# Designing a minibinder for a Uma2 family endonuclease from Aquificota

Target sequence: MQVKTKLTAEEFFGIYPEESRIELIEGEVYEMPAPSVNHQRVLFYLSRSIHEHLSASKVKGEVFIAPVDVVFSEEIVLQPDIVYLSDLSKVKDRIYGVPDLVVEVASPSTLKRDITDKMKIYEKYGVKEYWIVFPSEKTILVYQLTENGYELFSSAIEKGKVRSKILEGFEINLEEVFGGL

Starting binder: MEINLEVLFELVEKASKSDPESRKIRKKVLEKMSKYDDETFYKLFKMMKRIAKLLGIDDFDTIFKTFDEILDEIPDEDEFEKFIDEFEEFEKQ

A model of the two together, with the target as the first chain:
């Protein structure tokens, strides 16, 4: 008789190679699809813009891009596409703790998880700002954590600008993100 | 109820004037959509974005409210796929 056992983060790291493209959600392992070229372009354009803003504005913190493990709990290890943290004490060989800002660049196969399960996790653990970026639909939704949960702070479809609340003064044109696709 | 542009305009206008319980409505809509597989979920969200563009709306909370009304009229996955196909055909006009 076999009993399915949920994995802890420690067990997960011991079983799977460091370069693996997998996530641990409530003790269960999920394989991540290989990103498309357009996913890579969007990730690069957006992460570079955030990094330049941090440098220019002298805002404390650091930006990281996938793949990088973010350990939220003993049963939740995610690899967000872009992560911003102001508290660098959380940064070790992996990130241990809750980022201030997370970006997920959605694909058709990941959209459901990004806007449902992952959104609930980020909200529960207190990620202050959550960006959902949909290259195929040229849409960006920016959610801000409030006392009532995530509320839409900024959004745009195909053109226009979106803004960050926690990265004061940061805004980006959708053409800068999607125009080279 | 039959969904057409006139009905969509009326639903959007109603949604834009309603009390903003946006987070609750978003969660309700997403829970309804979560019963479908990833491909159908994506098609639904794509339709939400297309309706927003068609009607000149970039307030996605209004779109979630509108879609909550639309989803209540679609009882199962087969009916929903027919609605998606009809909407996609309409958009080509």
């Amino acid at each position: 008789m076999q009993v399915k056992t949920k994995l802890t983060a420690e067990e997960f790291f011991g079983i799977y190679p460091e370069e693996s493209r997998i996530e641990l959600i409530e003790g269960e392992v999920y394989e991540m699809p290989a990103p498309s070229v357009n996913h890579q372009r969007v990730l690069f354009y957006l992460s570079r813009s955030i990094h330049e803003h941090l440098s220019a504005s002298k805002v404390k913190g650091e930006v990281f891009i996938a793949p990088v493990d973010v350990v939220f709990s003993e049963e939740i290890v995610l690899q967000p596409d872009i992560v911003y943290l102001s508290d660098l004490s959380k940064v070790k060989d992996r990130i241990y703790g809750v980022p201030d800002l997370v970006v997920e660049v959605a694909s058709p196969s990941t959209l459901k998880r990004d806007i449902t399960d992952k959104m609930k996790i980020y909200e529960k653990y207190g990620v202050k700002e959550y960006w959902i970026v949909f290259p195929s639909e040229k849409t960006i939704l920016v959610y801000q954590l409030t006392e009532n949960g995530y509320e839409l702070f900024s959004s745009a479809i195909e053109k226009g600008k979106v803004r960050s609340k926690i990265l004061e003064g940061f805004e980006i044109n959708l053409e800068e993100v999607f125009g080279g696709l | 109820m039959e969904i057409n542009l006139e009905v969509l305009f009326e639903l959007v206008e109603k949604a834009s004037k309603s009390d903003p319980e946006s987070r609750k409505i978003r969660k309700k809509v997403l829970e309804k959509m979560s019963k479908y597989d990833d491909e159908t979920f994506y098609k639904l969200f794509k339709m939400m974005k297309r309706i927003a563009k068609l009607l000149g709306i970039d307030d996605f909370d209004t779109i979630f409210k509108t879609f909550d009304e639309i989803l209540d009229e679609i009882p199962d996955e087969d009916e929903f796929e027919k609605f998606i196909d009809e909407f996609e055909e309409f958009e080509k006009q």

All structures and binding effects here, however plausible, are computed rather than measured.

## Helices 2 and 3 and the loop before helix 4

Q: What follows from changing the binder's S to V at position 34 and K to L at position 46?

A: Computed binding goes far down, and no reliable complex emerges. In the starting design, S34 in helix 2 makes a backbone hydrogen bond to target K112, and K46 in helix 3 rests against target E137. Branched valine may crowd the first site, while leucine removes a positive charge beside an acid.

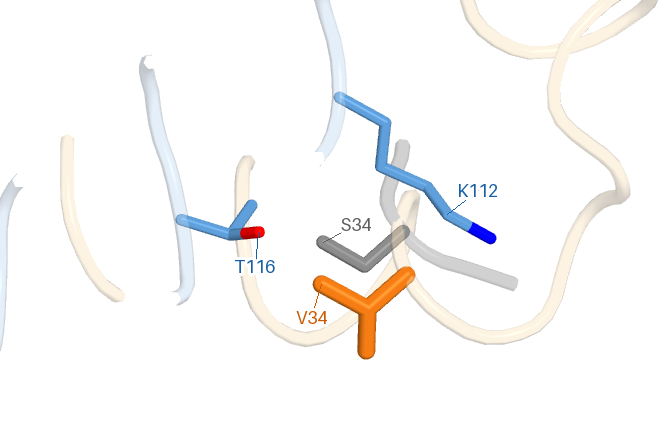
S to V at position 34 near target K112 and T116, with the old side chain gray, the new one orange and target residues blue. Only one of the repeated predictions is pictured each time, with dashes for its possible hydrogen bonds; the description keeps to bonds found in a majority of the models.

Q: What about D to S at position 58 with D to N at position 59?

A: Predicted binding is stronger, and both changes are carried forward. Loop position 58 keeps its backbone hydrogen bond to target S155. Position 59, which only grazed target L152, now also brushes S155, while binder K49 stops resting against target E158. These small shifts hardly explain the gain, though shedding two negative charges may help.

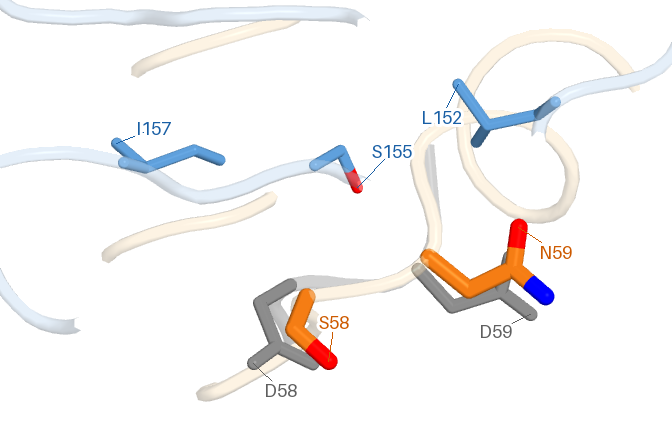
D to S at position 58 and D to N at position 59, with target L152, S155 and I157.

Q: How do S to D at position 34 and K to E at position 46 fare?

A: The variant scores far below the best design so far, without a trustworthy binding mode. Aspartate might seem to suit target K112, but serine's bond there used the backbone. Glutamate at 46 probably repels target E137.

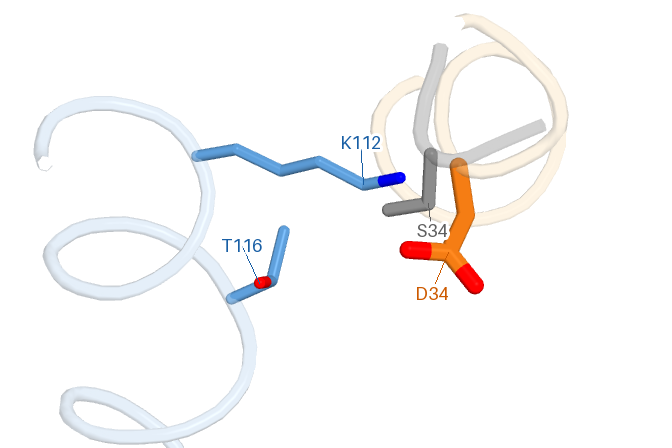
S to D at position 34, with target K112 and T116.

Q: What is the effect of S to W at position 34 and K to R at position 53?

A: The predicted effect is strongly negative, and the binder cannot be placed reliably. Arginine could in principle preserve the salt bridge from K53, in helix 3, to target E158. That makes bulky tryptophan beside target K112 the likelier cause, though neither change is tested alone.

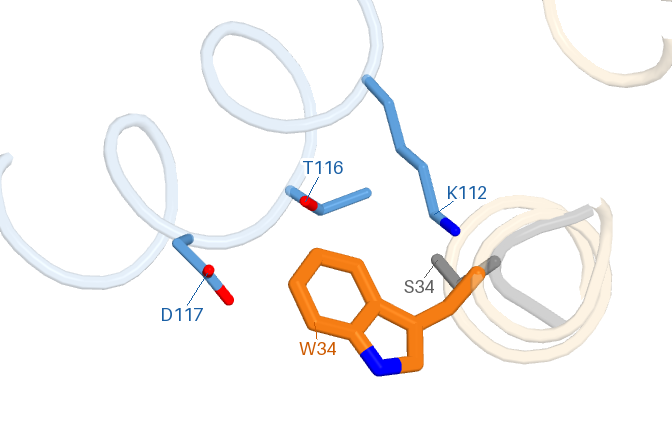
S to W at position 34, with target K112, T116 and D117.

Q: What happens with K to I at position 46 and N to L at position 59?

A: The modelled interaction gets much weaker, leaving the complex uncertain. Isoleucine offers target E137 no complementary charge, and leucine makes a loop position hydrophobic where asparagine only skimmed target L152 and S155. Either could be responsible.

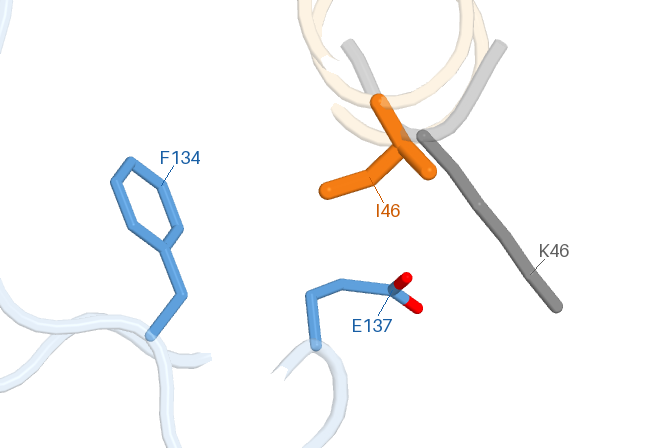
K to I at position 46, with target F134 and E137.

## Around helix 4 and binder position 23

Q: How does the design respond to S to V at position 58 and F to M at position 60?

A: Predicted binding is much weaker, with no dependable arrangement of the chains. F60 in helix 4 lay against target L141 and I157, a hydrophobic patch that flexible methionine may fill less well. Valine could also distort the loop whose backbone bonds to target S155.

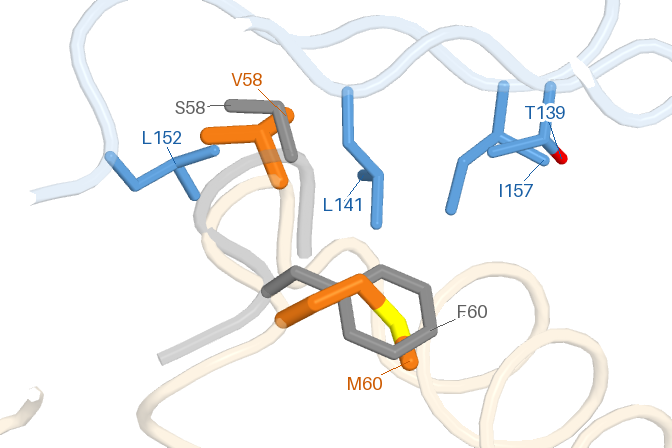
S to V at position 58 and F to M at position 60, with target T139, L141, L152 and I157.

Q: Where do R to F at position 23 and I to L at position 57 leave the design?

A: It scores far below the best design so far, and its placement is unresolved. R23 in helix 2 lay along target N148 and G149, hydrogen bonding to the N148 backbone, which a phenylalanine side chain cannot do. Loop residue I57 only grazed target I157, but may matter for the binder's own shape.

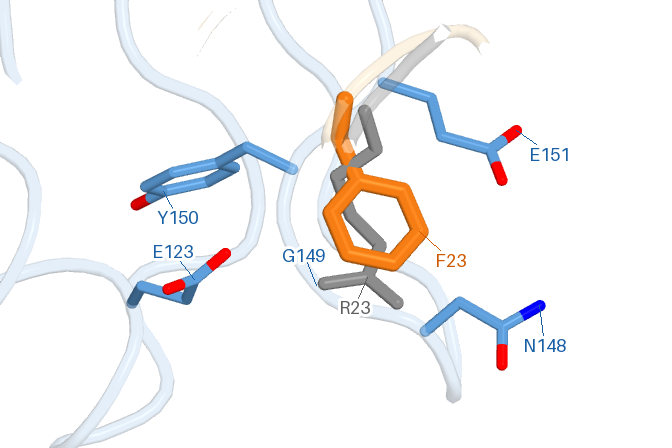
R to F at position 23, with target E123, N148, G149, Y150 and E151.

Q: What comes of R to K at position 23 and F to E at position 60?

A: Computed binding goes down. K23 loses arginine's hydrogen bond and only brushes target N148. E60 leaves target L141 and I157 for L152 and Y143, hydrogen bonding to the latter. Binder D38 and K46 gain salt bridges to target K112 and E137, but K27 loses its bridge to E123. The new polar contacts apparently fail to repay these losses.

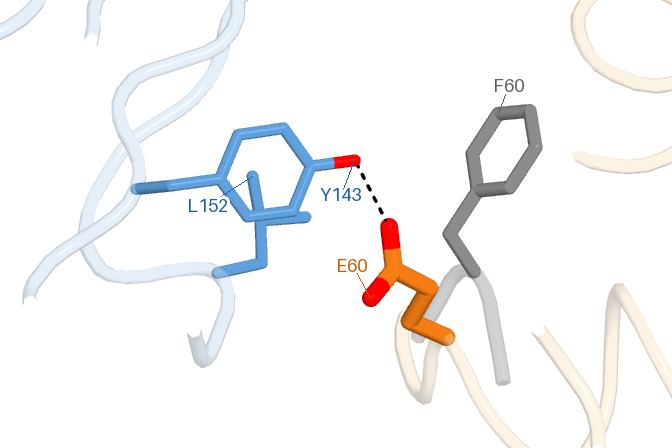
F to E at position 60, with target Y143 and L152 and the old binder overlaid on the new pose.

## The faces of helices 2 and 3

Q: What is the result of S to G at position 34 and K to S at position 49?

A: The modelled interaction gets stronger, and both changes are kept. G34 preserves the backbone bond to target K112. In helix 3, S49 gives up lysine's salt bridges to target E137 and E158 but hydrogen bonds to T139. Binder R50 now pairs with E137, Y42 lets go of it, and A52 meets target I157. Smaller side chains may let the helices settle better, although the credit cannot be divided.

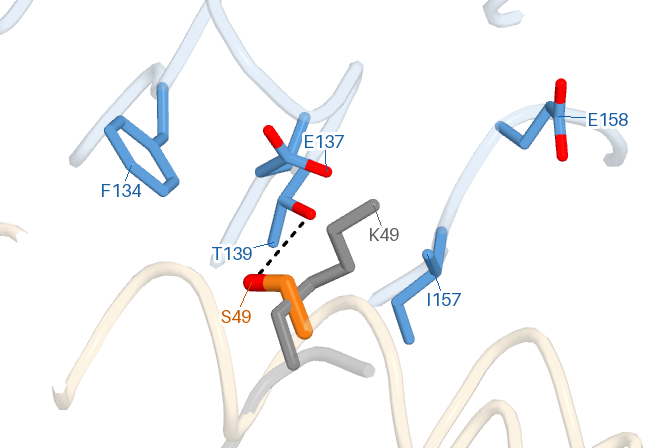
K to S at position 49, with target F134, E137, T139, I157 and E158.

Q: How do K to H at position 46 and F to M at position 64 compare?

A: Predicted binding is far weaker. H46 stays against target E137 and adds a hydrogen bond, while M64 loses phenylalanine's faint contact with target I115 and Y143. Binder Y42 and S49 lose hydrogen bonds to target S136 and T139, and R50 fits less closely against E137. One new bond seems not to offset disturbing its neighbors.

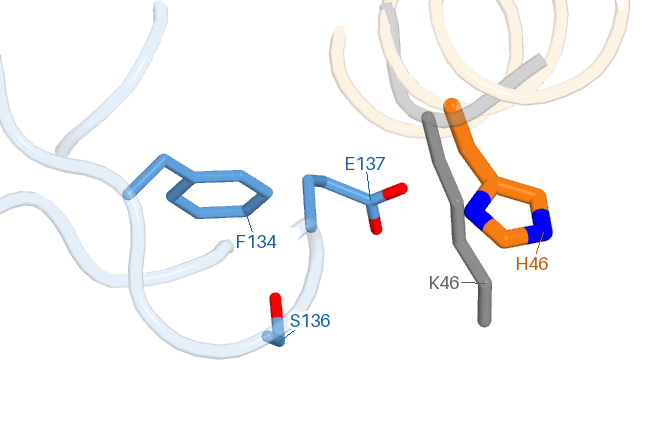
K to H at position 46, with target F134, S136 and E137.

Q: What do R to G at position 23 and F to W at position 41 do?

A: Computed binding goes sharply down. G23 abandons target N148 and G149 and merely grazes Y150. In helix 3, W41 keeps phenylalanine's contacts with target L111, K112 and I115 but loses T116, so the larger ring may fit poorly. Binder F60 also slips from target T139.

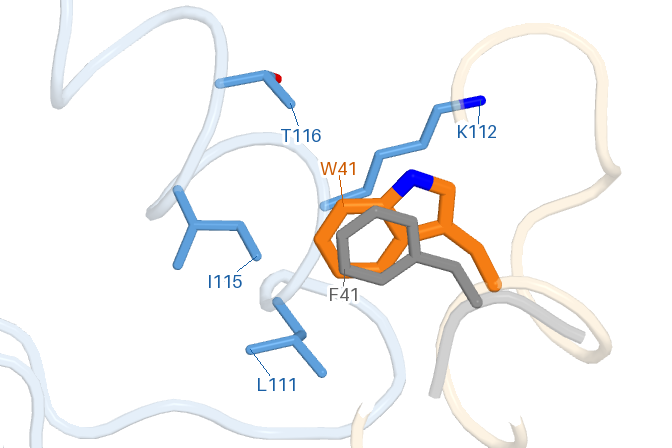
F to W at position 41, with target L111, K112, I115 and T116.

Q: And K to M at position 27 with G to P at position 34?

A: The predicted effect is negative. M27 in helix 2 trades a salt bridge with target E123 for nonpolar contact with K120. P34 loses the backbone bond to target K112, perhaps because proline restricts the helix backbone. Binder A52 and F60 also lose contact with target I157 and T139, respectively.

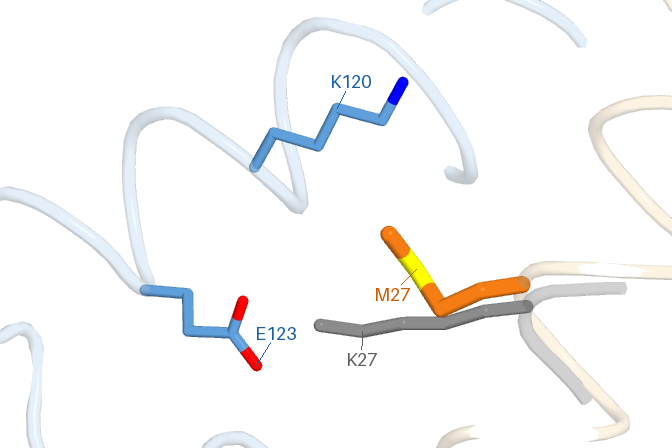
K to M at position 27, with target K120 and E123.

Q: What happens with F to Y at position 41 and K to E at position 46?

A: The variant scores far below the best design so far and yields no credible complex. Tyrosine adds a hydroxyl where F41 nestled among target L111, K112, I115 and T116, and glutamate again puts like charges together at target E137. Both are plausible causes.

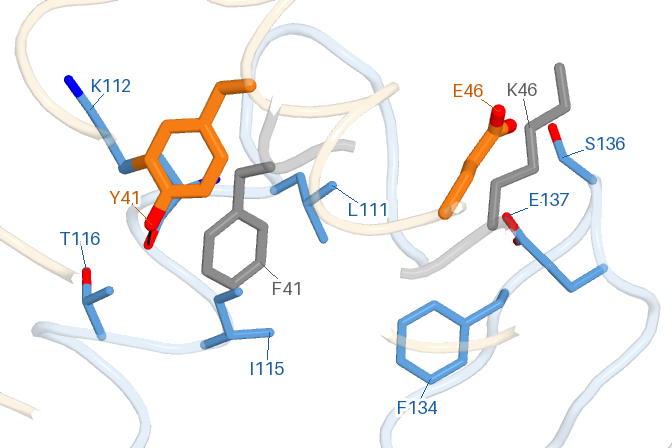
F to Y at position 41 and K to E at position 46, with target L111, K112, I115, T116, F134, S136 and E137.

## The rim of the interface and helix 5

Q: What is the effect of R to T at position 23 and S to D at position 58?

A: Computed binding is about the same, and neither change is kept. T23 replaces arginine's bond to the target N148 backbone with one to the Y150 backbone, while D58 still bonds to target S155 through its main chain. Both sites appear to allow alternatives that preserve a hydrogen bond, unless the two effects cancel.

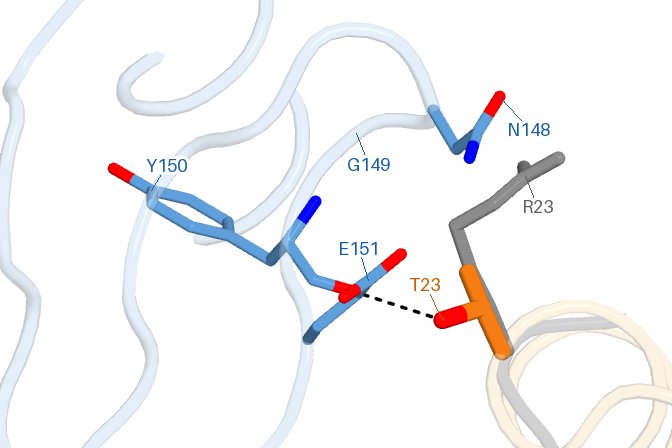
R to T at position 23, with target N148, G149, Y150 and E151.

Q: How do A to G at position 52 and F to L at position 80 fare?

A: Computed binding goes up, and both changes are kept. G52 in helix 3 only grazes target I157, where alanine sat against it. Position 80 in helix 5 has no lasting target contact before or after. The contacts do not explain the gain.

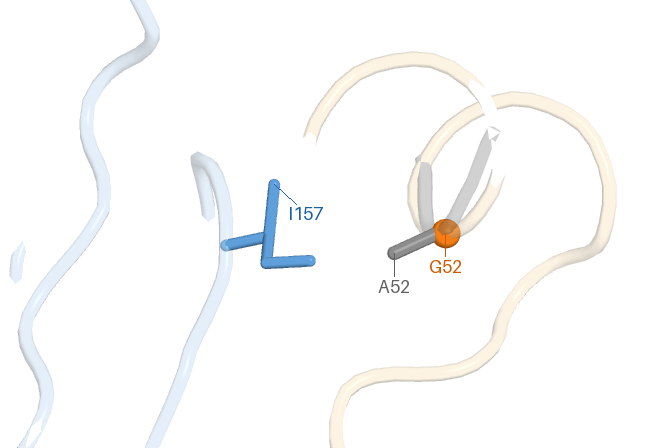
A to G at position 52, with target I157.

## What this target wants

The best design overall carries G34, S49, G52, S58, N59 and L80. It scores far above the start, with a confidently predicted interface.

Final binder: MEINLEVLFELVEKASKSDPESRKIRKKVLEKMGKYDDETFYKLFKMMSRIGKLLGISNFDTIFKTFDEILDEIPDEDELEKFIDEFEEFEKQ

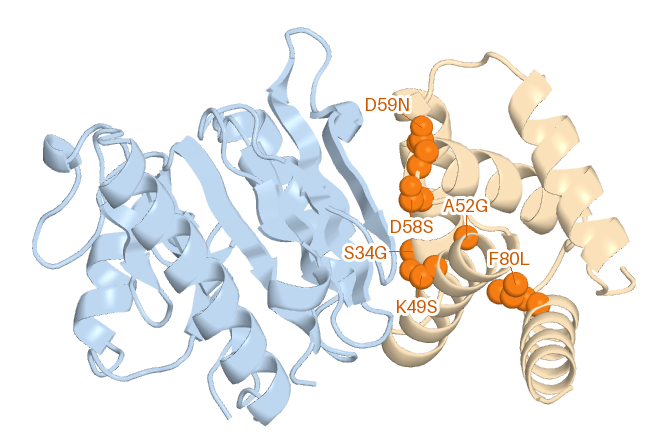
The final complex, with the target pale blue, the binder pale orange and side chains that differ from the start as orange spheres.

Since all changes came in pairs, single-position preferences are inferences. The predictions favor a hydrophobic center: binder L30, F41, Y42 and F45 covering the target surface around L111, I115 and F134, and F60 against L141 and I157. Around it, they favor positive side chains at binder positions 27, 46, 50 and 53, facing target E123, E137 and E158.

They also favor small residues at binder positions 34, 49 and 52, a hydrogen-bonding arginine or threonine at 23, and serine or aspartate at 58, with backbone bonds to target K112 and S155 intact. The choices to avoid, as modelled, are larger residues or proline at 34, replacing K46, removing the charge at 27, and swapping out phenylalanine at 41 or 60.